Scientist: The target is a DUF3244 domain-containing protein from Bacteroidales: MSILSAITIQKKEESNPITLEGDLQAGSIRKGGNDVTAEVQGNVIVVQFHKDVGNLLVLLNNSMCDTVFQMTVNTSEQTQVYIPLSGLPSGMYTITFSNNFGTLNGNFEI

The starting binder is this nanobody, numbered sequentially: QVQLQESGGGLVQAGGSLRLSCAASGTIDSNYNMGWYRQAPGKERELVAGIYYGGSAYYADSVKSRFTISRDNAKNTVYLQMNSLKPEDTAVYYCAAFRQTGNPEEYWGQGTQVTVSS

Colleague: All structures and binding effects here are computed rather than measured, so they may be mistaken.

Scientist: In the binder's CDR3, Phe98 rests against target Pro84 and Ser86, and Pro104 against target Ile9 and Tyr82. Does F98V/P104R bind more tightly?

Colleague: No, predicted binding is far weaker, with no reliable pose. Losing either ring could cost packing, but their effects can't be separated.

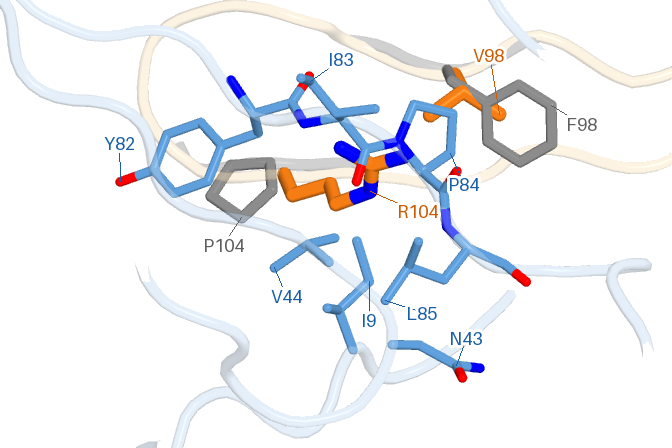
F98V/P104R overlaid on the starting pose near target Tyr82 and Pro84, with old side chains gray, new ones orange and target residues blue. In every panel, a dashed line is a polar contact in that particular model; the text follows the consensus of the predictions, so the two can differ.

Scientist: CDR3's Gln100 touches target Phe69 and Met71 and hydrogen-bonds to the target's Tyr82 backbone. Does Q100R/P104K, which also replaces that proline, help or hurt?

Colleague: It hurts badly in the prediction, and no clear complex emerges. Two positive charges may suit this largely nonpolar patch poorly.

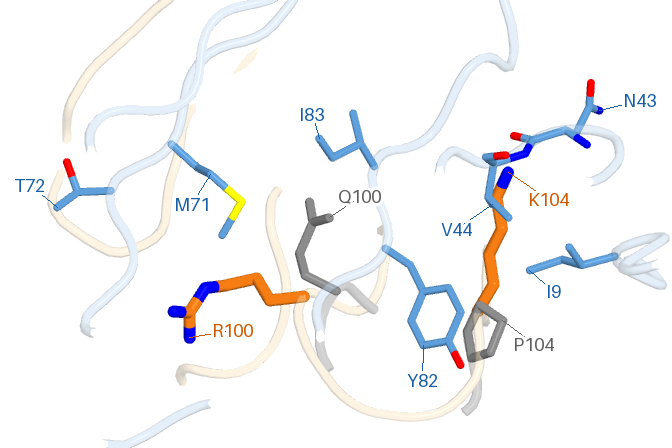
Q100R/P104K overlaid near target Ile9, Met71 and Tyr82.

Scientist: CDR2's Tyr59 only grazes target Thr67. Is Y59I an upgrade?

Colleague: No, a steep predicted downgrade, without a dependable pose. So slight a contact doesn't explain the loss.

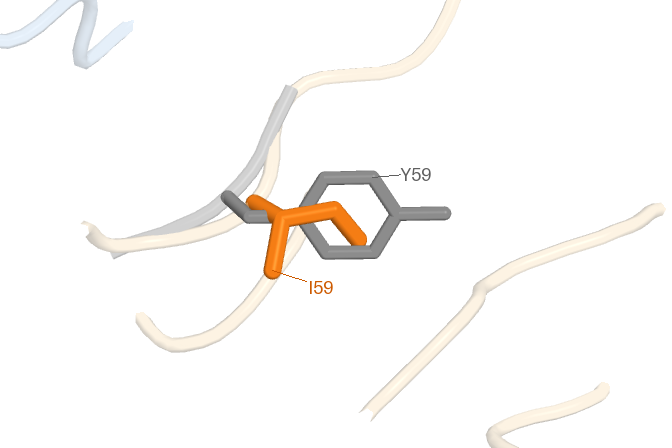
Y59I overlaid, with no target residue close enough to draw.

Scientist: CDR2's Tyr58 lies along target Thr67 through Gln70. I only have budget for improvements. Does Y58F/F98Y, also changing the ring beside target Pro84, qualify?

Colleague: It doesn't; computed binding drops sharply and the placement is uncertain. One ring loses a hydroxyl and the other gains one, and either could be responsible.

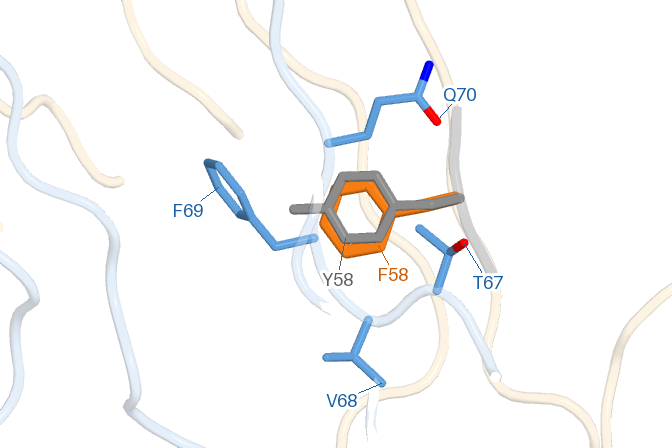
Y58F overlaid near target Thr67 through Gln70.

Scientist: CDR2's Tyr52 contacts target Met71 and Thr72, hydrogen-bonding to the latter's backbone. Does Y52T/F98V improve or worsen binding?

Colleague: It's predicted to worsen it greatly, leaving no convincing pose. Shrinking two aromatic residues probably leaves gaps against the target's strands.

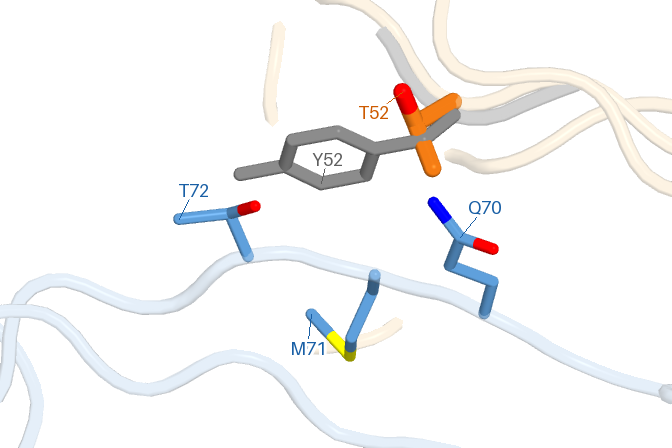
Y52T overlaid near target Met71 and Thr72.

Scientist: CDR3's Glu106 hydrogen-bonds to target Ser86. Does the E106Y mutant bind more tightly?

Colleague: No, modelled binding is much weaker, and the geometry is unresolved. A bulky tyrosine probably can't reproduce glutamate's bond to that loop.

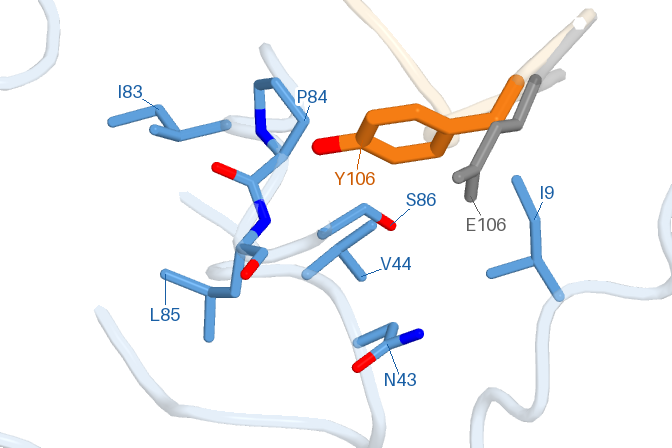
E106Y overlaid near target Pro84 and Ser86.

Scientist: Back at the glutamine against target Phe69 and Met71, does Q100E help or hurt?

Colleague: It's expected to hurt severely, with no settled pose. The shape hardly changes, so the likely cost is burying a negative charge against hydrophobic side chains.

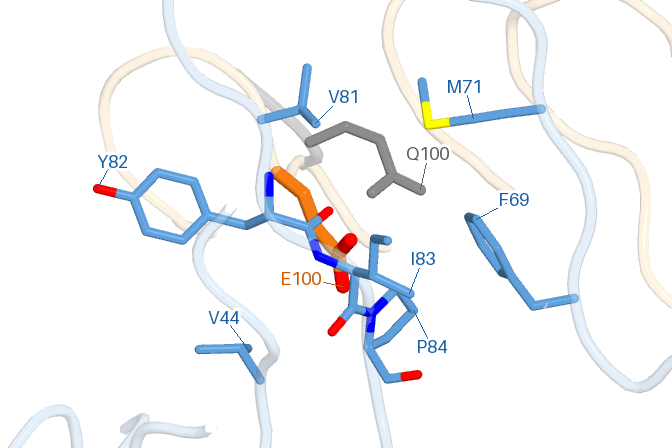
Q100E overlaid near target Phe69, Met71 and Tyr82.

Scientist: Y52I/E105D changes the tyrosine on target Met71 and Thr72, plus CDR3's Glu105, which has no lasting target contact. Is it an upgrade?

Colleague: No, a large predicted downgrade, and its contacts are uncertain. Isoleucine's side chain can't hydrogen-bond to target Thr72, which may matter, though the aspartate could contribute.

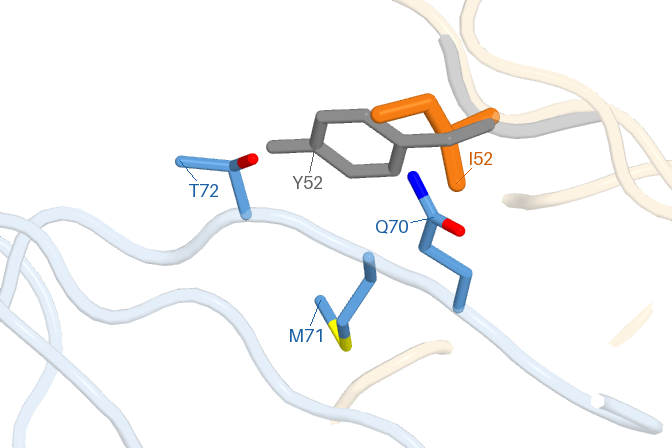
Y52I overlaid near target Met71 and Thr72.

Scientist: Y52H/P104T replaces that same tyrosine and the proline against target Ile9 and Tyr82. Does it make my budget?

Colleague: It doesn't; predicted binding plunges, with no trustworthy pose. Histidine may miss tyrosine's contacts, or CDR3 may loosen without proline's rigidity.

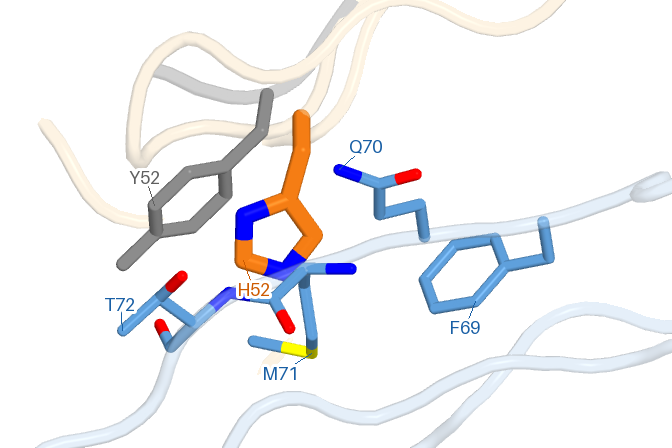
Y52H overlaid near target Phe69 through Thr72.

Scientist: Can you tell me whether Y52S alone, facing target Met71 and Thr72, improves or worsens binding?

Colleague: It worsens computed binding greatly, and no clear arrangement emerges. Serine is probably too short to reach those residues, so a hydroxyl alone seems insufficient.

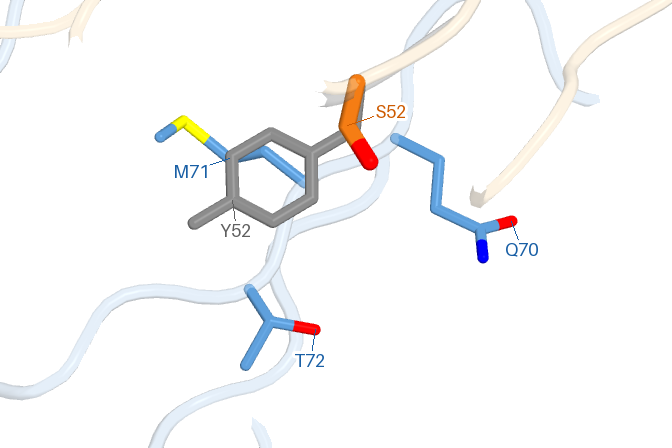
Y52S overlaid near target Met71 and Thr72.

Scientist: Y58N replaces the ring spanning target Thr67 through Gln70. Is binding tighter?

Colleague: No, it's predicted to be far weaker, without a reliable fit. A small polar amide probably can't replace the broad surface that tyrosine lays along the strand.

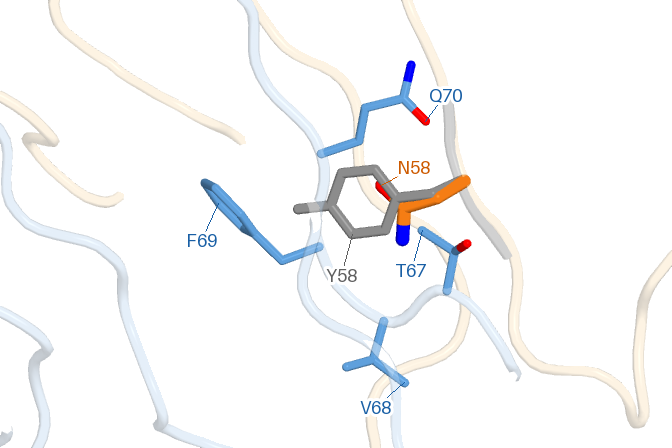
Y58N overlaid near target Thr67 through Gln70.

Scientist: CDR2's Ser56 just brushes target Gln70, and binder Glu105 has no steady partner on the target. Does S56H/E105V help or hurt?

Colleague: It hurts heavily in the prediction, leaving the pose undetermined. The old contacts don't account for that. The starting sequence remains the working design.

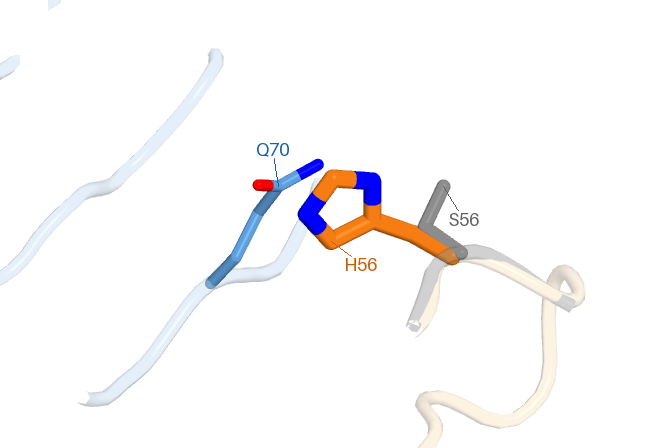
S56H overlaid near target Gln70.

Scientist: Q100I replaces the glutamine touching target Phe69, Met71 and the Tyr82 backbone. Is it an upgrade?

Colleague: Yes, a large predicted upgrade, and it becomes the working design. Ile100 still touches target Phe69 and Met71 and now packs against Tyr82 too. One hydrogen bond to Tyr82 goes, but the backbone-to-backbone one stays. Hydrophobic burial apparently outweighs the lost bond.

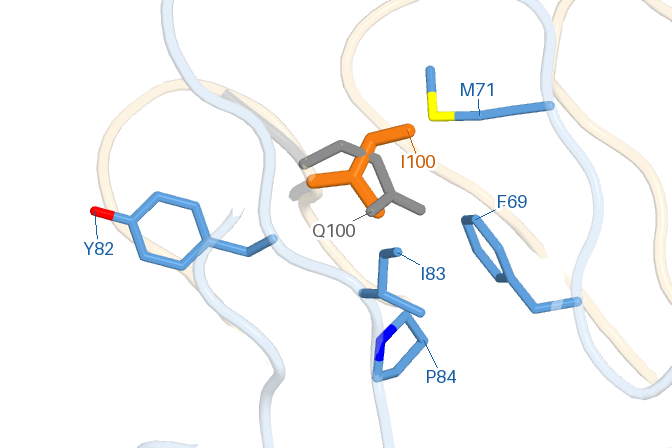
Q100I among target Phe69, Met71 and Tyr82.

Scientist: In this working design, binder Phe98 contacts only target Pro84. Does F98Y qualify for my budget?

Colleague: It doesn't; predicted binding falls a long way. Tyr98 keeps that contact and adds a hydrogen bond to the target's Ser86 backbone, so the contacts don't explain the drop. Perhaps stripping water from the hydroxyl costs more than the bond returns.

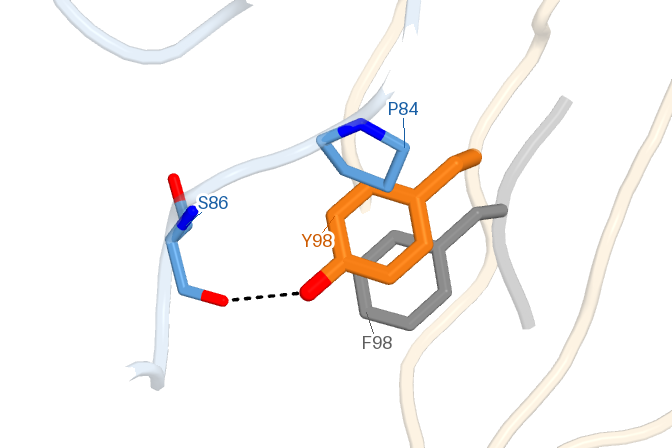
F98Y beside target Pro84 and Ser86.

Scientist: In CDR2, Ser56 now hydrogen-bonds to target Gln70, which the binder's Ala57 skims. Does S56R/A57T improve or worsen binding?

Colleague: It worsens modelled binding sharply, with no dependable pose. The larger side chains might crowd the strand or break serine's bond.

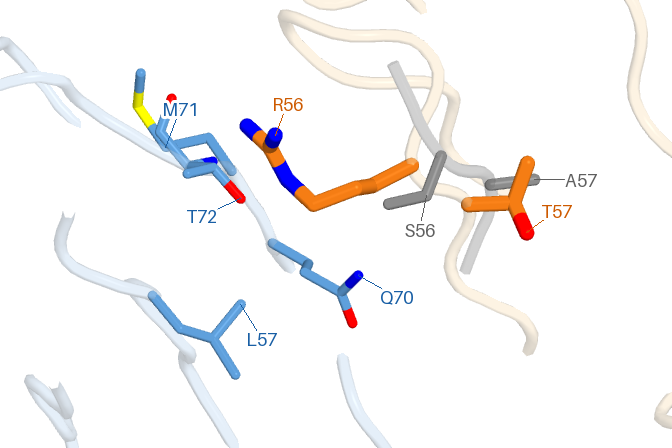
S56R/A57T overlaid on the working design's pose near target Leu57 and Gln70.

Scientist: F98I replaces the ring against target Pro84. Does that mutant bind more tightly than the working design?

Colleague: No, predicted binding is much weaker, and the binder shifts. Ile98 meets target Ile3 and Leu4 instead. Framework Tyr37 moves from target Gly87 to Ile3, binder Arg45 reaches target Met1, and binder Leu47 gains a backbone bond with target Gly87. Binder Asn33 and Glu44 lose target Phe69 and Pro89, respectively. The phenyl ring may help hold the original orientation.

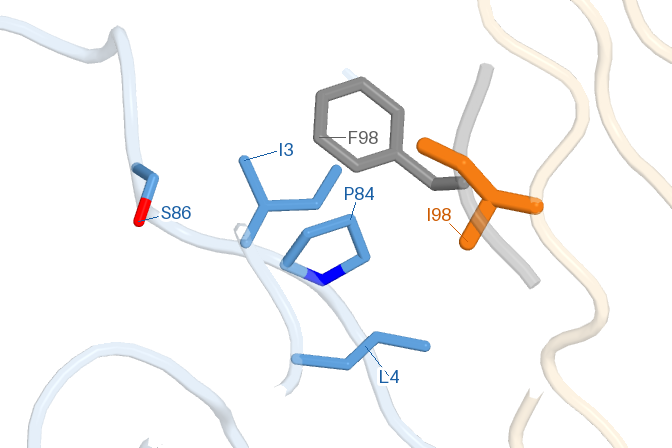
F98I with target Ile3, Leu4, Pro84 and Ser86.

Scientist: Binder Tyr52 now touches just target Met71, while binder Ile100 touches target Phe69, Met71 and Tyr82. Does Y52Q/I100M help or hurt?

Colleague: It helps predicted binding, and both substitutions join the working design. Gln52 stays against target Met71 and hydrogen-bonds to both the backbone and side chain of Thr72. Met100 keeps target Phe69, Met71 and the Tyr82 backbone bond, but packs against Pro84 instead of Tyr82. Binder Asn33 loses target Phe69. Glutamine's polar reach or methionine's flexible fit could explain the gain, but neither is tested alone.

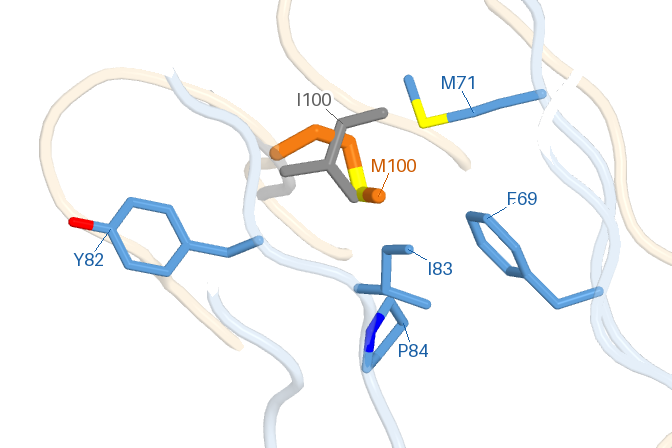
I100M among target Phe69, Met71, Tyr82 and Pro84.

Scientist: Y58T/M100L replaces the tyrosine along target Thr67 through Gln70 and the methionine against target Phe69, Met71 and Pro84. Is it an upgrade?

Colleague: No, a major predicted downgrade. Both positions keep their partners, and Thr58 adds a hydrogen bond to the target's Val68 backbone. However, framework Glu44 loses target Pro89, and framework Trp108 loses target Ser86 and Gly87. Either substitution might alter the fit enough to loosen that side of the interface.

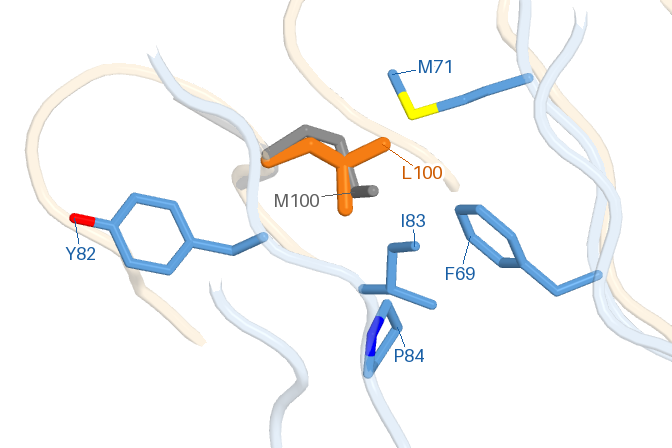
M100L among target Phe69, Met71, Tyr82 and Pro84.

Scientist: Which design comes out best overall?

Colleague: The one carrying Y52Q/Q100M relative to the start, with far better predicted binding and a confidently modelled interface: QVQLQESGGGLVQAGGSLRLSCAASGTIDSNYNMGWYRQAPGKERELVAGIQYGGSAYYADSVKSRFTISRDNAKNTVYLQMNSLKPEDTAVYYCAAFRMTGNPEEYWGQGTQVTVSS

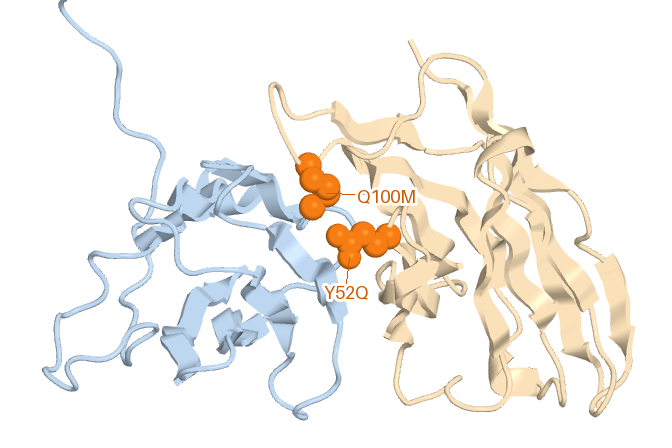
The final complex, with the target pale blue, the binder pale orange and the Y52Q/Q100M side chains as orange spheres.

Scientist: So what does this target want from a binder?

Colleague: The predictions favor a hydrophobic side chain at binder position 100, isoleucine or methionine, against target Phe69 and Met71, with its backbone bonded to Tyr82. At 52 they favor enough length and polarity to reach target Met71 and Thr72, as glutamine does in the design with Met100.

They also favor keeping binder Tyr58 along target Thr67 through Gln70, binder Phe98 on target Pro84, and binder Glu106 bonded to target Ser86. Framework Tyr37, Glu44 and Trp108 cover the target loop from Ser86 to Pro89, and framework Leu47 meets target Val68, though none of these four is varied.

They argue against charge at 100, especially negative, short side chains at 52 or 58, tyrosine or isoleucine at 98, and isoleucine at 59. Binder Ser56 and Pro104 look safer left alone, although that evidence comes only from paired substitutions. An extra hydrogen bond is not, by itself, a reason to expect tighter binding.